# Substitutions in an antibody Fv modelled against a nucleoside triphosphate pyrophosphatase

The starting design was an antibody Fv set against a helix and nearby loops of nucleoside triphosphate pyrophosphatase from Candidatus Pelagibacteraceae. Every structure and binding outcome here came from computation, not from experiment.

Target: MIKNIILASKSEIRKKILEKEGFDVRVEVSCVDEDIIKDSMKAEGATSISIAKSLAEHKANRISSRFSNLFVLGADQVLDFNNDQINKPNNLEEARFIMTKLQGQTHLLHSAVCVSKNGSMIWNYHETSTLKMKTISPKDLELYLEDVGIELMQKYGVYQIEGKGKKLFEKIDGDMNAIMGMPIVAVTNYFNQQA

Starting design: VH: QVQLVQSGAEVKKPGASVKVSCKASGYTFTNHGIHWVRQAPGQGLEWVGWIWPYNGNTFYAQKFRGRVTMTRDTSISTAYMELSRLRSDDTAVYYCARNSTSSFPFGIGYWGRGTLVTVSS VL: QAVLTQPPSVSGAPGQRVTISCTGSSSNIGFGQWVHWYQQLPGTAPKLLIYGKDDRPSGVPDRFSGSKSGTSASLAITGLQAEDEADYYCQSYDGSLDDDVFGGGTQLTVL

Predicted starting complex, target first:
């Protein structure tokens, strides 16, 4: 069984999920402006799924070209609301606007992973989770925004399902590890087959 | 320890105004919202409104809009509710109450002892 | 004519299970809104008992539980004790009024 992998992601939660499954994880990241890539793909009409898969592949391939015969895992996640990708907010007014759009509504999370070796993708996978957010009173929205704070929302988006955001949802349809950014069942099955 | 200490009982005539104070201690006053809730004698709870002490923003129940004003003084950690053009059916105990520190959604977790306002001719 | 409707009274014997209903509408509970429950002992201020739907603040025993379905919510009390004799209120947010709303209250009597 393959247990030694390079994770091409800064995400501490992705690292922790992999380590809990017994992977020995080395983190290597590249300096890539994902917004430029995402915007270029959107301008050409790419779907949210294609964007998530392409970003995961780009991250994995860039690191994989620097390490011979090592498995590199890239990952990316896109929040899709009515066929529009929702980016992380830059300020509280954007955060409020995003939350006002999502409250009482259903949105999708597309979680994508790519395994690369020697600079080339050798496997990819994605899964989609469906999340229905509760309606939120204006008072509760103000308290939520202040309780979380704009610095965390700039980093993680308007919610973290494993934290203060878990009570936001009326219904969650999807694997919690995939929602947190790692479809660990599929990843583990892939590496178990790579004897 | 969180405490909300309210001003004393008031007796008013119809048409007057009343201003009830609510002094907070045991926490950072600007970090949590303050509800005002009233209870007429022998009756249930009725939401009057809410103030966010951080910025002074308010939300008032539709029934009280135009008659209620909620303010705060952050220098003395005190919230105020003023109700004008009083009627006999405004006779009630008026509570100030702070949002819970629990995770979302926020309930009303800490209550003052209430202030009886009696409106009689 | 409270926006949220509760039975005026319920009763039970010590050790029994009782439930208190809270019936709303599509503009509040049925719109995916939270439901909070409060206990009010005679002569005292209300106390938060259940928040969100089924969460308990620290210090509230687990024999108090909440649930929500459709446009209604329910508070259940198991192992009923004499000190549970109180008035109970549900609360939600009504999007049509832009108000927090309370139920009319339920007087629980322990026989």
């Amino acid at each position: 069984m393959i247990k030694n992998i390079i994770l091409a992601s800064k995400s501490e939660i992705r690292k922790k999920i992999l380590e809990k499954e017994g992977f020995d994880v080395r983190v290597e990241v590249s300096c890539v402006d994902e917004d430029i890539i995402k915007d270029s793909m959107k301008a050409e009409g790419a779907t949210s799924i294609s964007i998530a898969k392409s970003l995961a592949e780009h991250k994995a391939n860039r690191i994989s070209s620097r390490f011979s015969n090592l498995f590199v895992l890239g990952a990316d996640q896109v929040l899709d609301f009515n066929n529009d990708q929702i980016n992380k907010p830059n300020n509280l007014e954007e955060a409020r606007f995003i939350m006002t759009k999502l409250q009482g509504q259903t949105h999708l999370l597309h979680s994508a992973v790519c395994v690369s070796k020697n600079g080339s993708m050798i496997w990819n996978y994605h899964e989609t989770s469906t999340l229905k957010m509760k309606t939120i009173s204006p008072k509760d929205l103000e308290l939520y925004l202040e309780d979380v704070g704009i610095e965390l929302m700039q980093k993680y988006g308007v919610y973290q399902i494993e934290g203060k955001g878990k009570k936001l949802f009326e219904k969650i349809d999807g694997d919690m590890n995939a929602i947190m950014g790692m479809p660990i069942v599929a990843v583990t099955n892939y590496f178990n087959q790579q004897a | 320890q969180v405490q909300l200490v309210q001003s004393g009982a008031e007796v008013k005539k119809p048409g007057a105004s009343v201003k009830v104070s609510c002094k907070a201690s045991g926490y950072t006053f600007t970090n949590h919202g303050i509800h005002w809730v009233r209870q007429a004698p022998g009756q249930g709870l009725e939401w009057v409104g809410w103030i966010w002490p951080y910025n002074g923003n308010t939300f008032y129940a539709q029934k009280f809009r135009g008659r209620v004003t909620m303010t705060r003084d952050t220098s003395i950690s005190t919230a105020y509710m003023e109700l004008s053009r009083l009627r006999s059916d405004d006779t009630a105990v008026y509570y100030c109450a702070r949002n819970s520190t629990s995770s979302f959604p926020f309930g009303i977790g800490y209550w003052g002892r209430g202030t009886l306002v009696t409106v009689s001719s | 004519q409270a926006v949220l409707t509760q039975p005026p009274s319920v009763s039970g014997a010590p050790g029994q299970r009782v439930t208190i209903s809270c019936t709303g509408s599509s503009s509040n509970i049925g719109f995916g809104q939270w439901v909070h429950w409060y206990q009010q002992l005679p002569g005292t201020a209300p106390k938060l008992l259940i928040y969100g739907k089924d969460d308990r603040p620290s210090g509230v025993p687990d024999r108090f539980s909440g649930s929500k379905s459709g446009t209604s919510a329910s508070l259940a009390i198991t192992g009923l004790q004499a000190e549970d004799e109180a008035d109970y209120y549900c609360q939600s947010y009504d999007g049509s009024l832009d108000d927090d709303v309370f139920g009319g209250g339920t007087q629980l009597t322990v026989l």

Numbering runs sequentially along each chain, and binder residues are marked heavy or light.

The Fv covered the target helix spanning P138 to D147. Target K139 lay against heavy H35, W47, W50 and F59 and formed a salt bridge with light D100. A turn along, target L143 met heavy W50, W52, N99 and F106. Beside the helix, heavy F104 reached between the target loops carrying I136 and L168, light F31 and Q33 hydrogen-bonded to target T135, and light D55 paired with target K167. This design was the first incumbent, the best so far, on which substitutions were made and against which they were judged.

## Trial 1: light Y93D

Light Y93D came out behind in the prediction. The CDR-L3 tyrosine had rested on target S137 and P138, where the helix begins. The variant could not be placed reliably, but a short, charged aspartate probably made a poor replacement for a ring lying against proline.

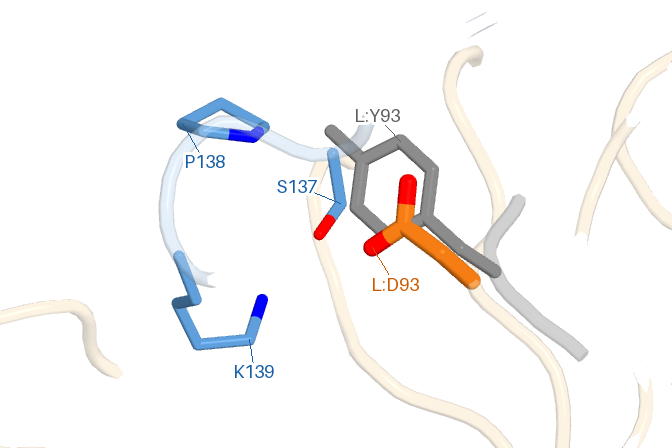
Light Y93D beside target S137, P138 and K139, with the old side chain gray, the new one orange and target residues blue. These views use one predicted model apiece and draw its polar contacts as dashes; the text goes by what most predictions agree on, which may be fewer bonds.

## Trial 2: heavy F59T

Heavy F59T was predicted to diminish binding sharply. In CDR-H2, the phenylalanine had covered target P138 and K139. No dependable pose emerged with threonine, which was likely too small to span the proline ring and the lysine's hydrocarbon stem.

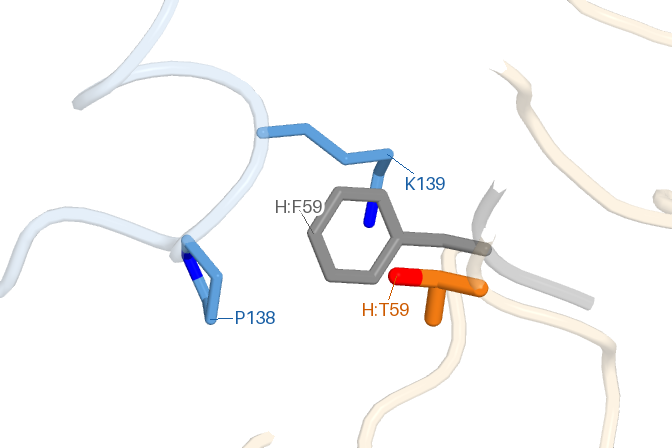
Heavy F59T with target P138 and K139.

## Trial 3: heavy P105N

The prediction put heavy P105N far behind the incumbent. This CDR-H3 proline had leaned on target K167, and the asparagine variant's placement was uncertain. Because proline restricts the backbone, it may also have held its neighbours, heavy F104 and F106, in position.

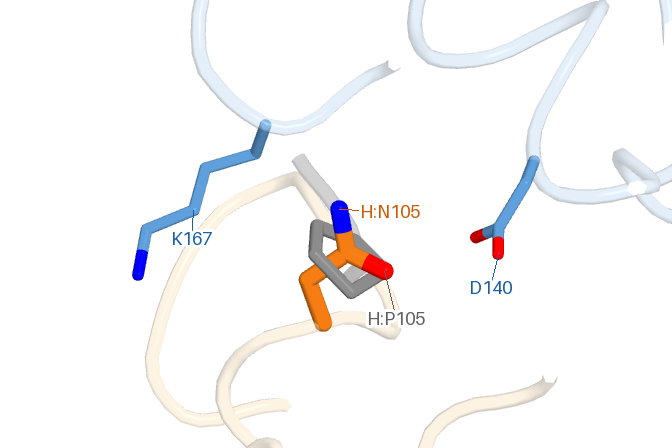
Heavy P105N near target D140 and K167.

## Trial 4: heavy F59D

Heavy F59D fell behind in the prediction. With the ring that had covered target P138 and K139 gone, the model gave no trustworthy pose. A negative charge near the lysine apparently could not make up for the lost nonpolar surface, although the setback was smaller than with threonine.

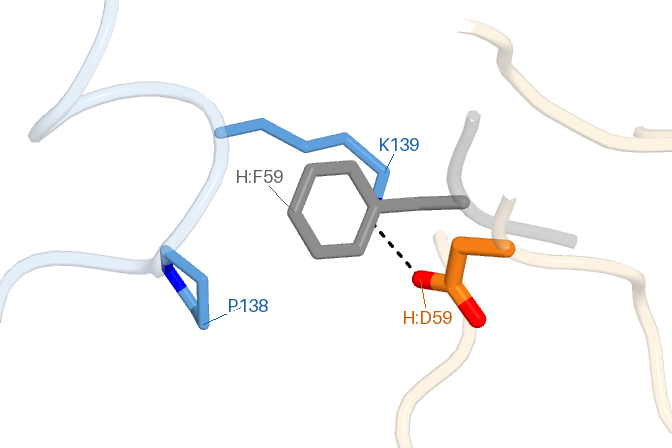
Heavy F59D beside target P138 and K139.

## Trial 5: light Y93Q

Light Y93Q diminished predicted binding. Glutamine is neutral and longer than aspartate, yet it too left the pose unresolved. That suggested the shared problem was removal of the ring from target S137 and P138, rather than charge alone.

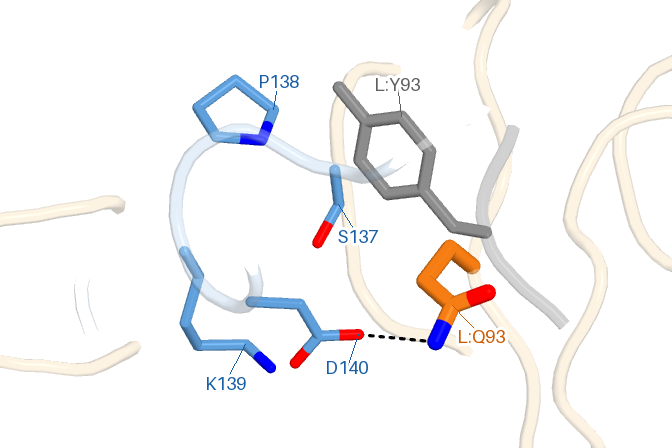
Light Y93Q with target S137, P138, K139 and D140.

## Trial 6: heavy F104E

With heavy F104E, the design came out far behind in the prediction. The CDR-H3 phenylalanine had nestled among target I136, D140, K167 and L168. The variant had no reliable pose, but glutamate in the same spot would bring a charge against hydrophobic side chains and an aspartate, a likely mismatch despite the nearby lysine.

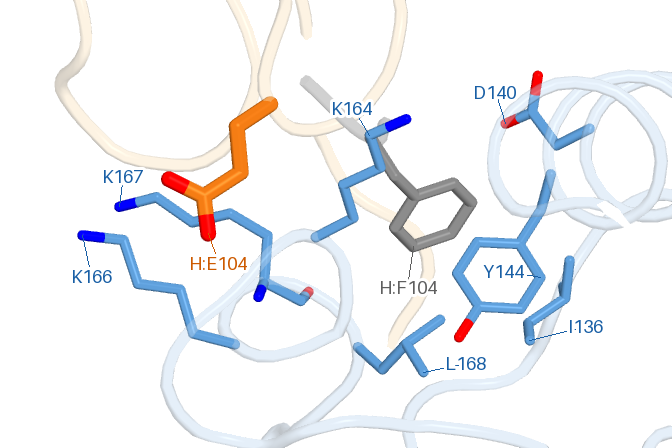
Heavy F104E, laid onto the earlier design's pose, among target residues including I136, D140, K167 and L168.

## Trial 7: light G95N

Light G95N was predicted to boost binding and was carried forward in the new incumbent. Neither glycine nor asparagine at this CDR-L3 position touched the target consistently, so the contacts did not explain the gain. An indirect effect on the loop bearing light Y93 and D100 was one possibility.

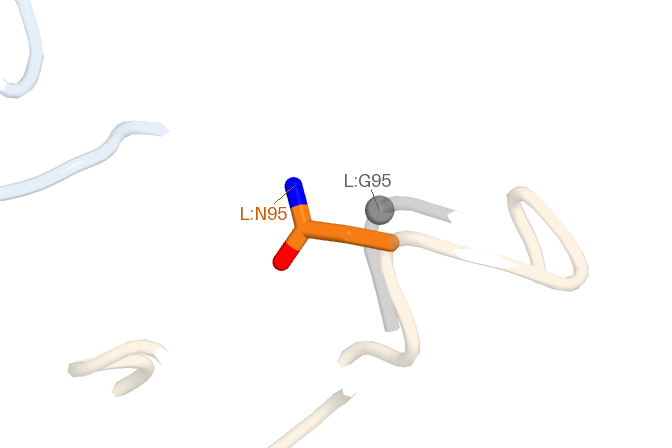
Light G95N, with no target residue close enough to be drawn.

## Trial 8: heavy H35Y

Heavy H35Y came out about level in the prediction and was not kept. Both histidine and tyrosine at this CDR-H1 position lay against target K139. Elsewhere, heavy W50 gained contact with target E142, while heavy F106 lost target D140 and the light F31 backbone lost its hydrogen bond to target T135. These shifts may have roughly cancelled.

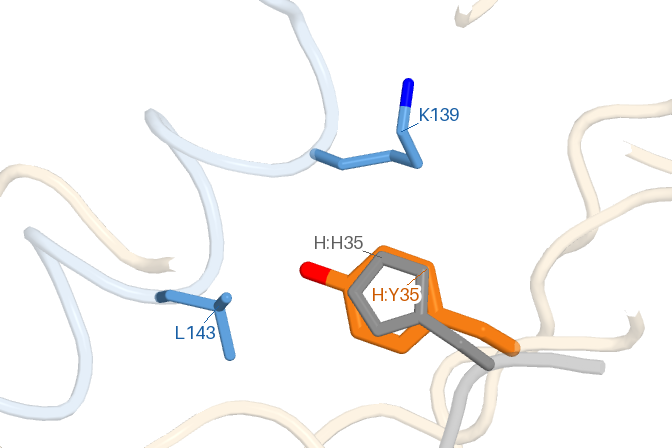
Heavy H35Y next to target K139 and L143.

## Trial 9: heavy W52K

Predicted binding diminished steeply with heavy W52K. The CDR-H2 tryptophan had stretched across target L143 and E146, and the variant could not be positioned with confidence. Lysine could in principle pair with the glutamate, but its thin, flexible chain probably could not cover the helix as the broad indole had.

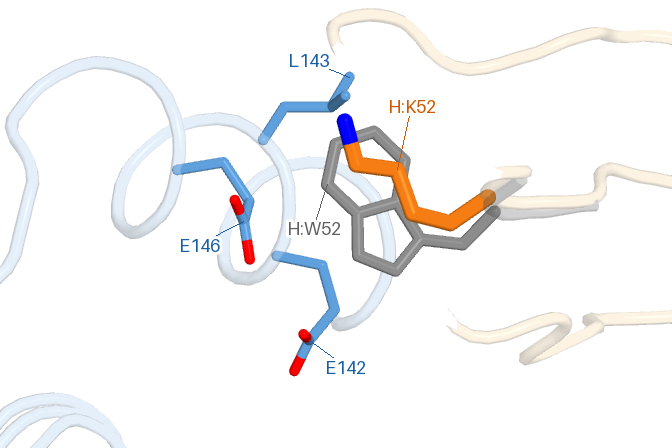
Heavy W52K alongside target E142, L143 and E146.

## Trial 10: light D100W

Light D100W left the design far behind in the prediction. The substitution removed the CDR-L3 salt bridge to target K139, and no convincing pose remained. The lysine presumably needed a countercharge among the rings around it, though the bulk of tryptophan may also have crowded the site.

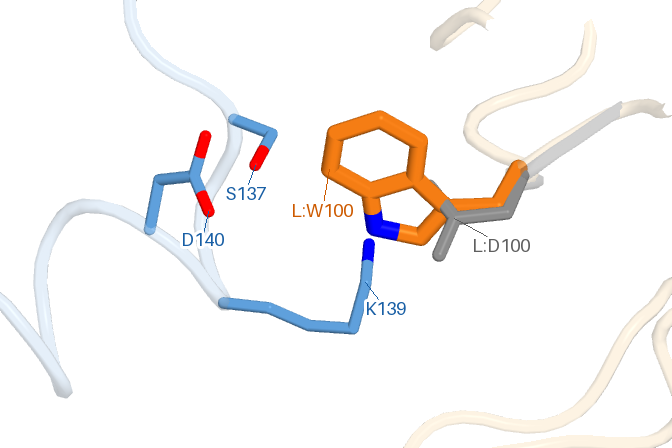
Light D100W, laid onto the earlier design's pose, with target S137, K139 and D140.

## Trial 11: heavy S102G and light W34D

Together, heavy S102G and light W34D came out ahead in the prediction, and both joined light G95N in the incumbent. Light W34, a framework residue, had lain against target K134 and K167. Aspartate kept the contact with K134 and added a salt bridge to it. In CDR-H3, heavy S102 had made no lasting contact, and glycine only grazed target D147.

Nearby, heavy S103 gained a hydrogen bond to target D147, heavy W52 reached target E142, and heavy F104 reached target K134. Heavy W47 lost contact with target K139, and light K68 no longer sat close to the like charge of target K134. Better charge pairing and a more pliable CDR-H3 were both plausible causes, but neither substitution was tried alone.

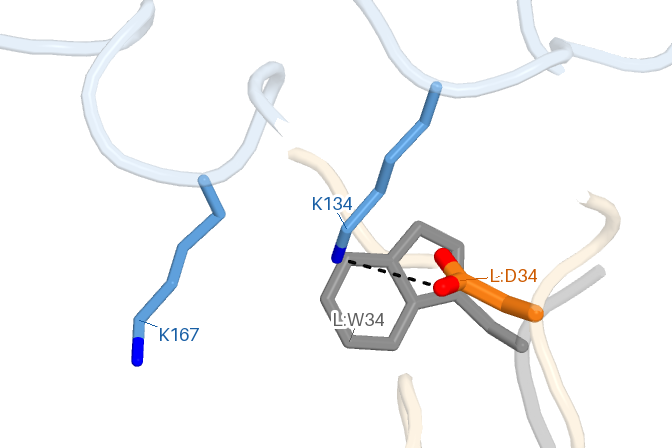
Light W34D with target K134 and K167.

## Trial 12: heavy F104L and light Q33H

Heavy F104L with light Q33H was predicted to diminish binding greatly. The leucine kept target I136, D140 and L168 and added Y144, but gave up K134 and K167. In CDR-L1, histidine touched target T135, as glutamine had, and also S137.

Heavy W47 regained target K139, but the hydrogen bond from heavy S103 to target D147 disappeared, as did the backbone pairing of light G32 with target T135 and the packing of light D34 against target K134. The losses seemed to outweigh the additions, though the cost could not be assigned to either substitution.

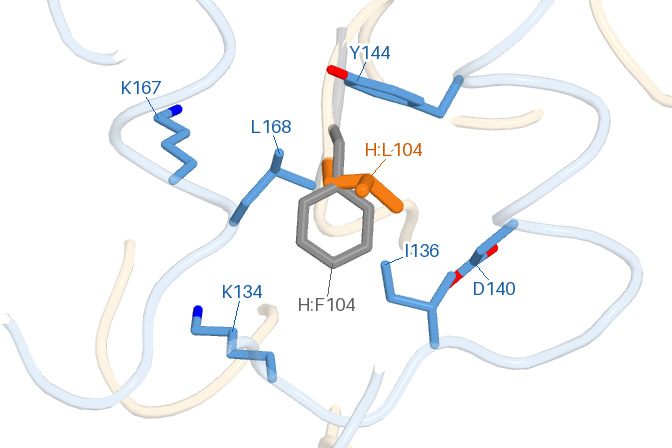
Heavy F104L among target K134, I136, D140, Y144, K167 and L168.

## Trial 13: heavy F59L

In the prediction, heavy F59L came out behind. Leucine still met target K139 but no longer reached P138, and heavy W52 lost target E142. Taken with the threonine and aspartate results, this suggested that the position needed the ring's reach as well as its nonpolar character.

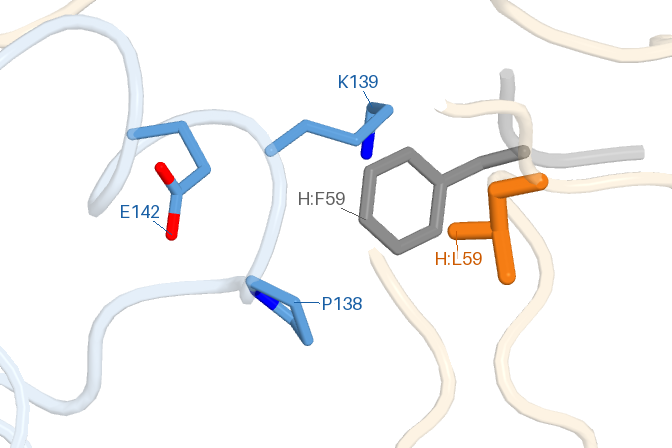
Heavy F59L near target P138, K139 and E142.

## Trial 14: heavy N57T

Heavy N57T boosted predicted binding and became part of the incumbent. The CDR-H2 asparagine had hydrogen-bonded to target E142, whereas threonine made no persistent contact, so the contacts left the gain unexplained. A hydrogen bond that competes with water can be worth little, which may be why this one was dispensable.

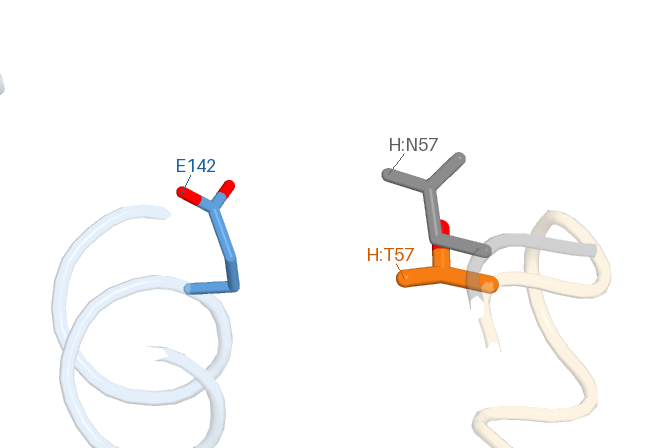
Heavy N57T beside target E142.

## Trial 15: light Q33N

Light Q33N came out far behind in the prediction. Glutamine had rested against target T135, while the shorter asparagine made both backbone and side-chain hydrogen bonds to it. Light G32 exchanged its backbone-to-backbone bond with target T135 for a different backbone hydrogen bond, light F31 lost its own bond to that threonine, and light D34 stopped packing against target K134. The new bonds apparently came at the cost of a better arrangement of CDR-L1.

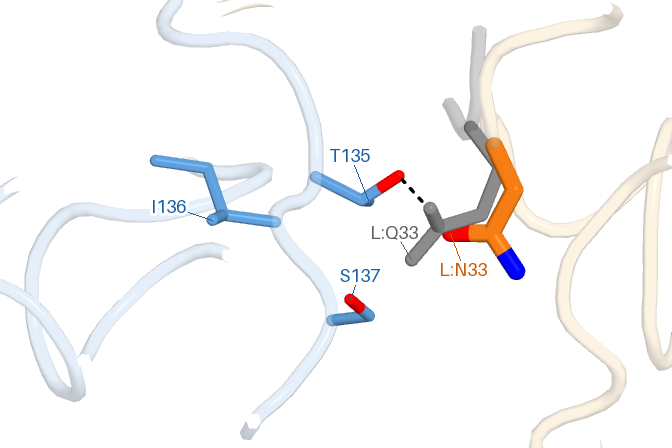
Light Q33N with target T135, I136 and S137.

## The resulting design and what the predictions favor

The best design carried heavy N57T and S102G with light W34D and G95N. It came out far ahead of the start in the prediction, and its interface was modelled with confidence.

Final design: VH: QVQLVQSGAEVKKPGASVKVSCKASGYTFTNHGIHWVRQAPGQGLEWVGWIWPYNGTTFYAQKFRGRVTMTRDTSISTAYMELSRLRSDDTAVYYCARNSTGSFPFGIGYWGRGTLVTVSS VL: QAVLTQPPSVSGAPGQRVTISCTGSSSNIGFGQDVHWYQQLPGTAPKLLIYGKDDRPSGVPDRFSGSKSGTSASLAITGLQAEDEADYYCQSYDNSLDDDVFGGGTQLTVL

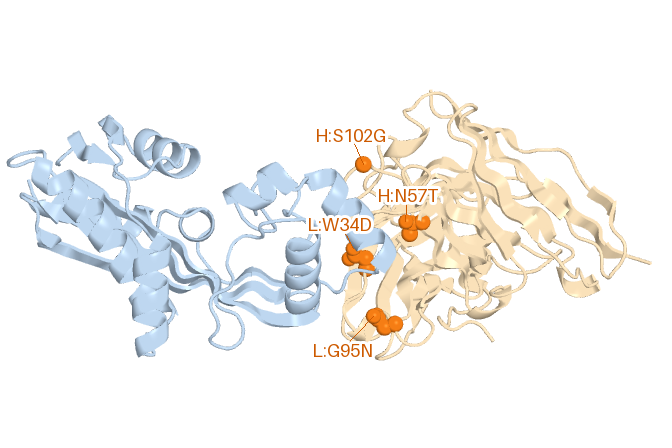
The whole final complex, with the target pale blue, the binder pale orange and side chains that differ from the start as orange spheres.

Along the target helix, the predictions favor aromatic side chains: light Y93 and heavy F59 over target P138, and heavy W52 across target L143 and E146. Between the target loops they favor heavy F104, with proline beside it at heavy 105. They also favor acidic partners for target lysines, most clearly light D100 for K139. Light D34 and D55 paired likewise with target K134 and K167, although neither was tested in isolation.

At target T135, the preferred arrangement keeps light Q33 and the backbone hydrogen bonds of light F31 and G32. Light N95 and heavy T57 are favored without steady contact, and heavy 35 accepts histidine or tyrosine. The predictions argue against replacing the key rings with smaller or charged side chains, even near an opposite charge, and against adding hydrogen bonds that disturb an existing backbone pairing.